# Designing a minibinder against antibiotic biosynthesis monooxygenase

The target is antibiotic biosynthesis monooxygenase.

Target sequence: MNKPTQTAKPYYRIDSFLVPVAARTEFLARVHETHAVLRQQDGFRQDFIVEQHLDEAKLTIVTVAEWDNEDVVANARKQVQVLHAKNNFDPQQFFARLGIKAEMGNYRPVAE

Starting binder: NNLSDEEILQKAKQLSKEFLKDGDITDSEFERRMRELISQAKSPKVKKEVESLMMYGMMQLLL

Every structure and outcome here is computed, and none is measured in the laboratory.

## Leucine 62 to alanine

What is your verdict on changing the binder's leucine 62 to alanine: a help, a hindrance, or neither?

Prediction: A help.

In the binder's third helix, Leu62 lies against the target's Asp15, Phe17 and Thr63. Alanine keeps only the Phe17 contact, and a backbone hydrogen bond to target Thr34 passes to binder Leu63. A small side chain probably fits this partly polar spot more easily. This variant becomes the parent, the design on which further substitutions are made.

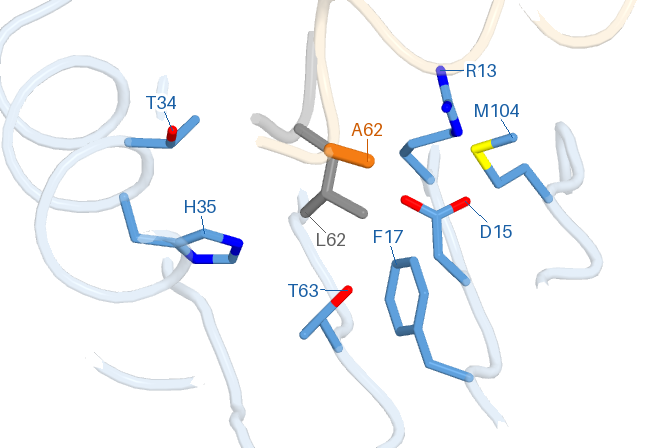
Leucine 62 to alanine near target Asp15, Phe17 and Thr34, with the old side chain gray, the new one orange and target residues blue. These views use one predicted model apiece and draw its polar contacts as dashes; some don't hold up in repeat predictions, and the text doesn't count them.

## Serine 52 to threonine, alanine 62 to arginine

Should you expect this pair to leave binding intact, or change it?

Prediction: Change it, for the worse.

Binder Thr52 loses serine's faint contact with target Gln92. Arg62 forms a salt bridge with target Asp15 but sits near the target's positively charged Arg13, while binder Asp27 and Glu31 lose hydrogen bonds to target Asn106. Crowding and repulsion may outweigh the new bridge, though neither substitution is tested alone. The parent stays.

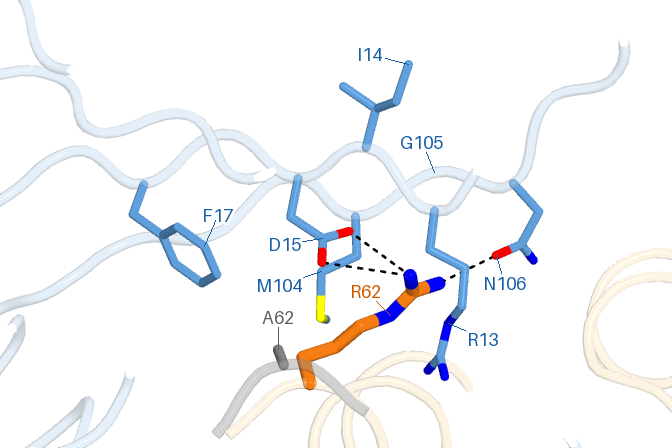
Alanine 62 to arginine near target Arg13, Asp15 and Asn106.

## Leucine 63 to tyrosine

How does changing the binder's last residue, leucine 63, to tyrosine affect binding?

Prediction: It erodes binding.

Leu63 occupies a largely hydrophobic pocket lined by target Phe27, Val31, Phe89, Phe94 and Phe95. Tyrosine keeps these neighbors and reaches target Phe17, but loses the backbone hydrogen bond to Thr34. Its larger, polar-tipped ring seems a poorer fit, so leucine remains.

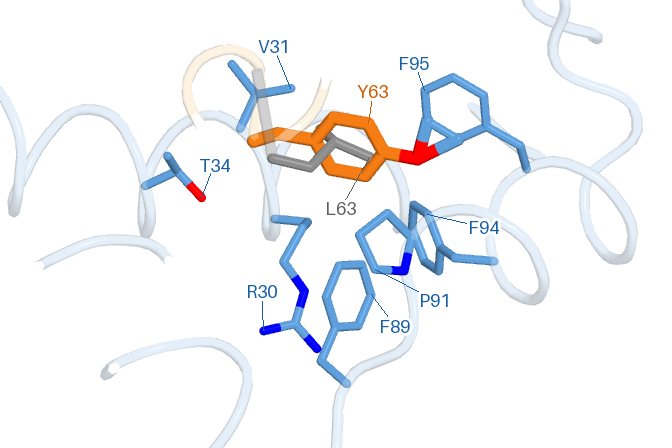
Leucine 63 to tyrosine among target Val31, Thr34, Phe89, Phe94 and Phe95.

## Leucine 20 to arginine, isoleucine 25 to alanine

Are these two substitutions a help, a hindrance, or neither?

Prediction: A hindrance.

In the binder's first helix, Arg20 turns a passing contact with target Gln81 into a backbone hydrogen bond. Loop position 25 only grazes target Arg77, before and after. Elsewhere, binder Leu63 loses target Phe89. Removing two hydrophobic side chains may loosen the binder's own packing, but the cause is uncertain. Neither is kept.

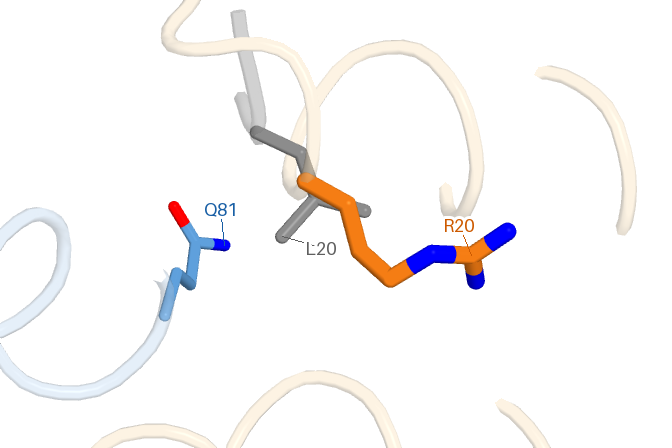
Leucine 20 to arginine beside target Gln81.

## Phenylalanine 19 to serine, glycine 23 to aspartate

Would you expect binding to survive this pair unchanged?

Prediction: It changes, much for the worse.

Phe19, in the binder's first helix, rests against target Arg77, and loop residue Gly23 brushes target Ala74, Arg77 and Lys78. Neither replacement holds a steady contact. Losing the ring that supports arginine's long side chain is a plausible cause, although the substitutions come together. The parent stands.

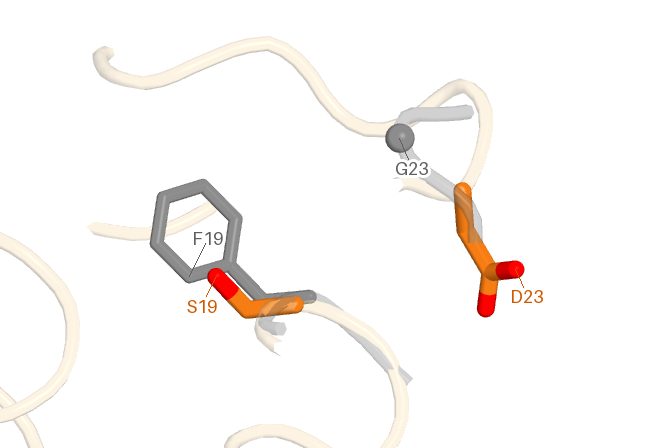
Glycine 23 to aspartate and phenylalanine 19 to serine, with the old binder laid onto the new pose and no target residue close enough to draw.

## Aspartate 27 to glutamate, glutamine 60 to valine, alanine 62 to serine

What do these three substitutions do to binding?

Prediction: They boost it.

Glu27, in the binder's second helix, keeps aspartate's salt bridges to target Arg13 and Arg77, and its extra carbon reaches Tyr11 and Val73. Binder Val60 adds contacts with target Val80 and Gln81. Binder Ser62 stays small while hydrogen bonding to target Arg13 and Asp15. Any of these could contribute, and all three enter the new parent.

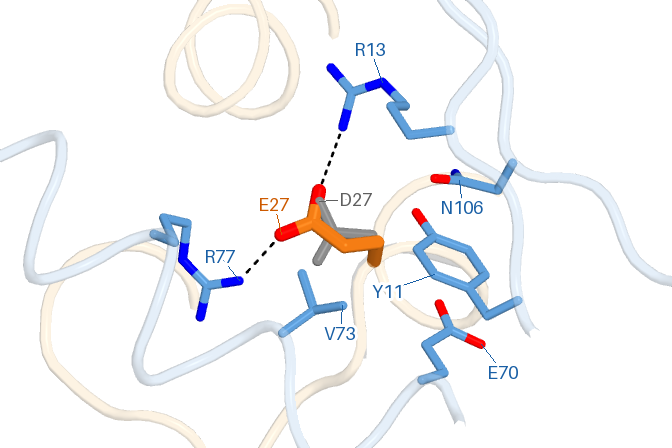
Aspartate 27 to glutamate among target Tyr11, Arg13, Val73 and Arg77.

## Aspartate 22 to glutamate

How would you judge the binder's aspartate 22 to glutamate: help, hindrance, or neither?

Prediction: Neither, really.

This loop residue gives up a backbone hydrogen bond to target Arg77 and only skims Lys78. The charge is unchanged, and the lost bond apparently matters little. Aspartate is retained.

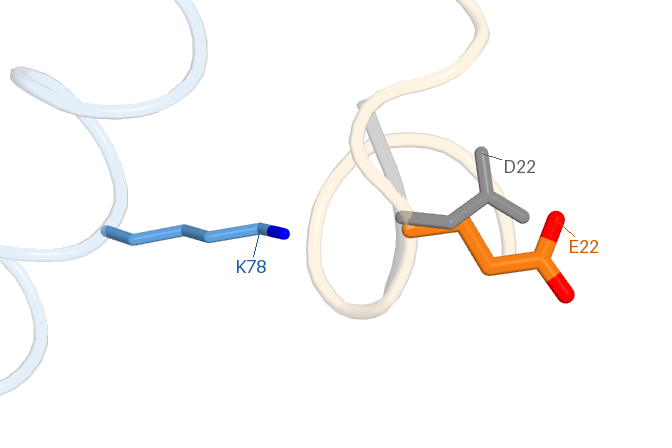
Aspartate 22 to glutamate beside target Lys78.

## Glutamate 31 to aspartate, methionine 59 to asparagine, leucine 63 to lysine

Should this trio leave binding intact, or change it?

Prediction: Change it, greatly for the worse.

Binder Asp31 still bonds to target Asn106, but binder Glu27 loses its backbone bond there. Asn59 drops methionine's contacts with target Pro91 and Gln92. Lys63 brings a charge to the hydrophobic pocket and loses target Phe27, Val31 and His84. That mismatch is a likely cost, though it is not isolated. None is carried forward.

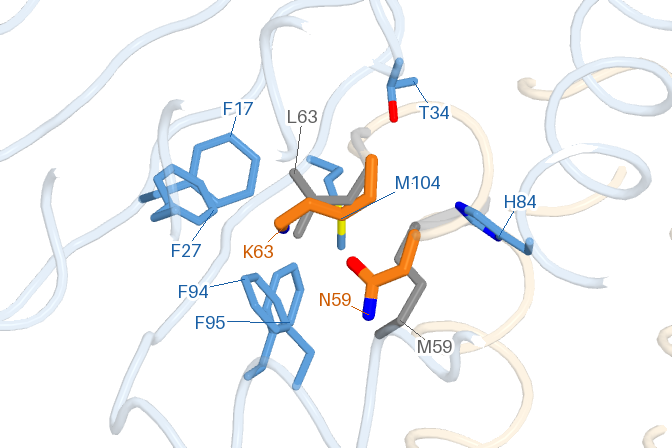
Leucine 63 to lysine and methionine 59 to asparagine near target Phe27, Phe94, Phe95 and Met104.

## Methionine 59 to tryptophan, leucine 63 to tyrosine

How does this pair affect binding?

Prediction: It erodes binding severely.

In the parent, binder Met59 and Leu63 both touch target Phe95. The variant has no reliable pose, so its contacts cannot be read. Two large rings may overcrowd the area, consistent with Tyr63's earlier setback on its own. The parent is unchanged.

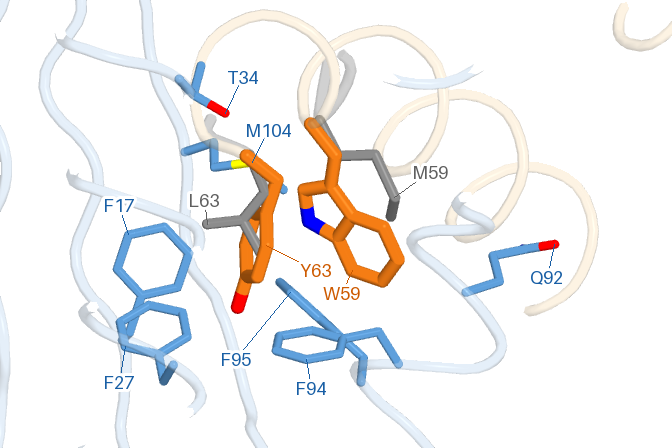
Leucine 63 to tyrosine and methionine 59 to tryptophan near target Phe17, Phe95 and Met104.

## Methionine 59 to leucine, leucine 61 to glutamine, leucine 63 to proline

What is your verdict here: a help, a hindrance, or neither?

Prediction: A major hindrance.

Again the binder's placement is uncertain. Besides altering positions 59 and 63, this variant removes Leu61, which lies against target Arg13, Val73, Ala76 and Arg77. Glutamine is more polar and proline restricts the backbone, so either could disrupt the fit. All three are dropped.

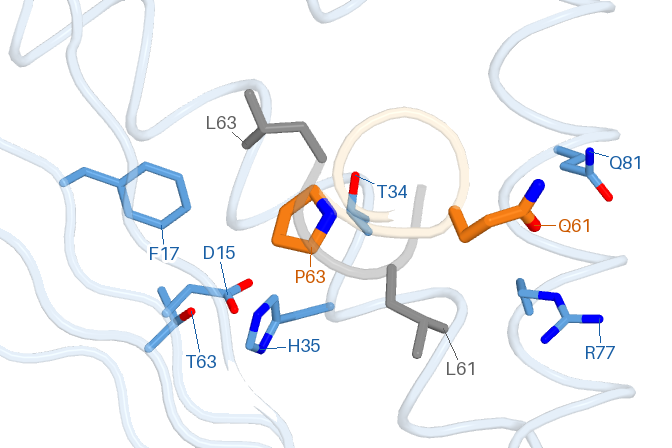
Leucine 63 to proline and leucine 61 to glutamine near target Phe17, Thr34 and Arg77.

## Glutamate 31 to asparagine

Should you expect the binder's glutamate 31 to asparagine to preserve binding, or change it?

Prediction: Change it, for the worse.

This second-helix position still hydrogen bonds to target Asn106. However, binder Glu27 loses its backbone bond to Asn106, as it does in the variant with Asp31, and Asp22 loses its bond to target Arg77. A shorter side chain may shift the helix, at a cost that new bonds to target Tyr11 and Gln92 do not repay. Glutamate stays.

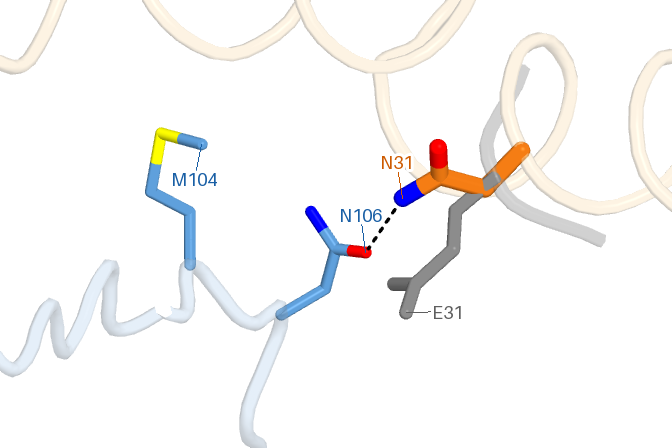
Glutamate 31 to asparagine near target Met104 and Asn106.

## Lysine 21 to glutamate

How does changing the binder's lysine 21 to glutamate affect binding?

Prediction: It leaves binding about as it is.

Lys21, in the first helix, bonds to target Lys78 through the backbone. Glutamate makes only slight contact and forms no salt bridge, which may explain why reversing the charge gains nothing. The parent keeps lysine.

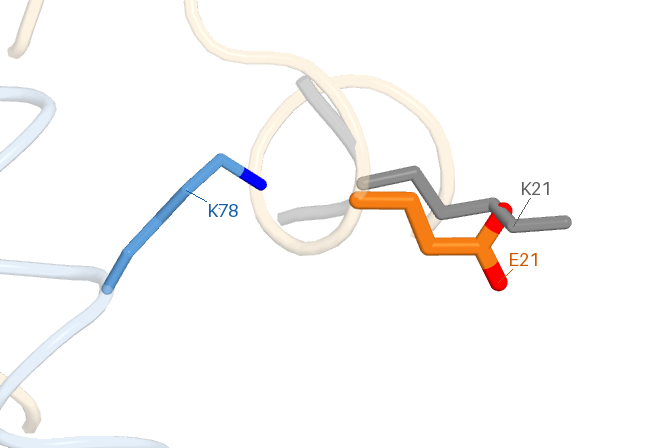
Lysine 21 to glutamate beside target Lys78.

## Methionine 55 to glutamate, methionine 58 to tryptophan, methionine 59 to isoleucine

Do these third-helix substitutions help, hinder, or do neither?

Prediction: They hinder, substantially.

All three binder methionines touch target Met104. Glu55 nearly loses that contact, Trp58 keeps its predecessor's partners, and Ile59 loses target Gln92. Binder Glu27 also loses its salt bridge to target Arg13. Added charge and bulk on this hydrophobic face may unsettle the pose, but no single culprit emerges. The parent stays.

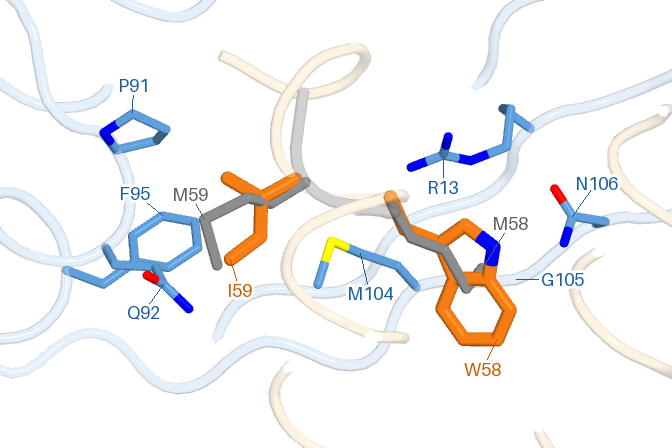
Methionine 59 to isoleucine and methionine 58 to tryptophan near target Arg13, Phe95 and Met104.

## Methionine 55 to isoleucine, methionine 59 to alanine

Would you expect this pair to leave binding intact, or change it?

Prediction: Change it, for the better.

Binder Ile55 trades target Met104 for Phe95 and Ala102. Ala59 keeps only Phe95 of methionine's partners, and binder Tyr56 now reaches that ring too. Shrinking position 59 may let its neighbors settle around Phe95, although the credit belongs to the pair. This variant becomes the parent.

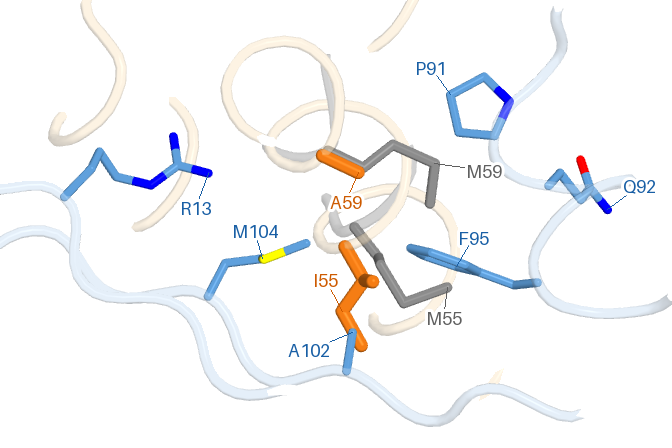
Methionine 59 to alanine and methionine 55 to isoleucine near target Phe95, Ala102 and Met104.

## Phenylalanine 19 to leucine, glycine 23 to aspartate, tyrosine 56 to arginine

What effect do these three substitutions have on binding?

Prediction: They leave it essentially as it is.

Binder Leu19 preserves the contacts with target Arg77, and Asp23 forms salt bridges to Arg77 and Lys78. Arg56 loses tyrosine's packing against target Gln92 and Phe95, so gains and losses may cancel. Asp23 is tolerated here, which points toward Ser19 as the problem in their earlier pairing. The parent is retained.

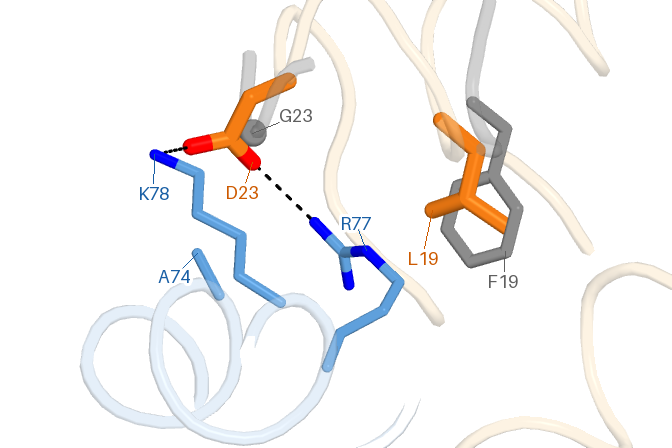
Glycine 23 to aspartate and phenylalanine 19 to leucine near target Ala74, Arg77 and Lys78.

## Glycine 23 to threonine, glutamate 27 to arginine, tyrosine 56 to histidine

How would you call this variant: a help, a hindrance, or neither?

Prediction: A serious hindrance.

No dependable pose emerges. Binder Arg27 puts a positive charge where glutamate bridges target Arg13 and Arg77, making repulsion a reasonable guess. Replacing the flexible Gly23, or the Tyr56 that contacts target Phe95, could also matter. None is kept.

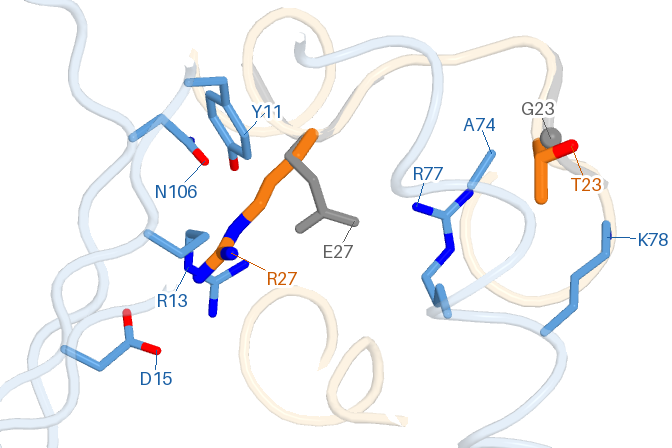
Glutamate 27 to arginine and glycine 23 to threonine, laid onto the earlier design's pose near target Arg13, Arg77 and Lys78.

## Glutamate 31 to aspartate, serine 62 to lysine

Should you expect binding to stay intact with this pair, or change?

Prediction: Change, sharply for the worse.

Binder Lys62 gains a salt bridge to target Asp15 and hydrogen bonds to His35 and Thr63, but loses serine's bond to Arg13. Binder Leu63 loses target Val31. Asp31 keeps its bond to target Asn106, while Glu27 again loses its own. Crowding at 62 and shortening at 31 may both contribute. The parent stands.

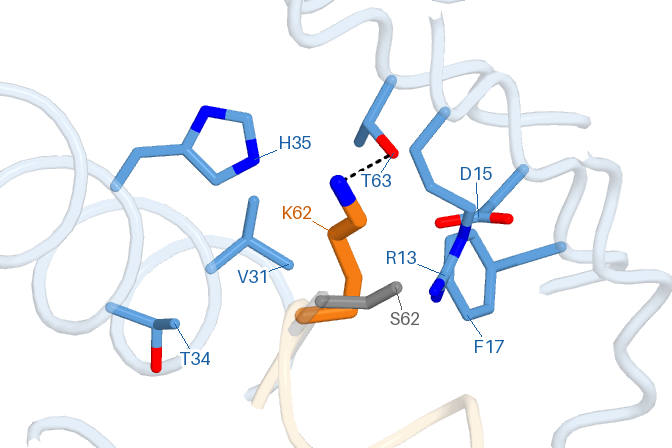
Serine 62 to lysine among target Arg13, Asp15, His35 and Thr63.

## What this target wants from a binder

The best design carries aspartate 27 to glutamate, methionine 55 to isoleucine, methionine 59 to alanine, glutamine 60 to valine and leucine 62 to serine. It is predicted to bind far better than the starting binder, with a confidently modelled interface.

Final binder: NNLSDEEILQKAKQLSKEFLKDGDITESEFERRMRELISQAKSPKVKKEVESLMIYGMAVLSL

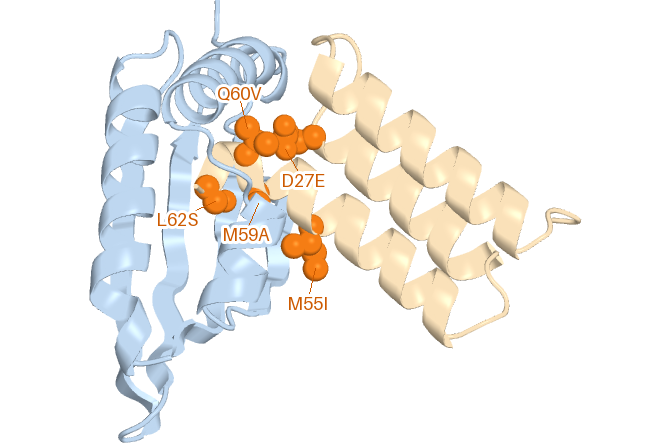
The whole final complex, with the target pale blue, the binder pale orange and side chains that differ from the start as orange spheres.

The predictions favor a hydrophobic third helix and tip: binder Leu63 in the target's phenylalanine-rich pocket, Ile55 and a small Ala59 against target Phe95, and Val60 and Leu61 along the target helix bearing Arg77. Binder position 62 does best small, as alanine or serine.

On the polar side, they favor an acid at binder position 27 between target Arg13 and Arg77, and glutamate's full length at 31 for target Asn106. Position 19 appears to need a sizable hydrophobic side chain against Arg77, while 21 and 22 tolerate the glutamates tried.

The predictions argue against tyrosine at binder position 63 and asparagine at 31. With less certainty, because these appear only in combinations, they also discourage a positive charge at 27, long basic residues at 62, and charge or large rings at 59 and 63 such as Trp59 and Lys63.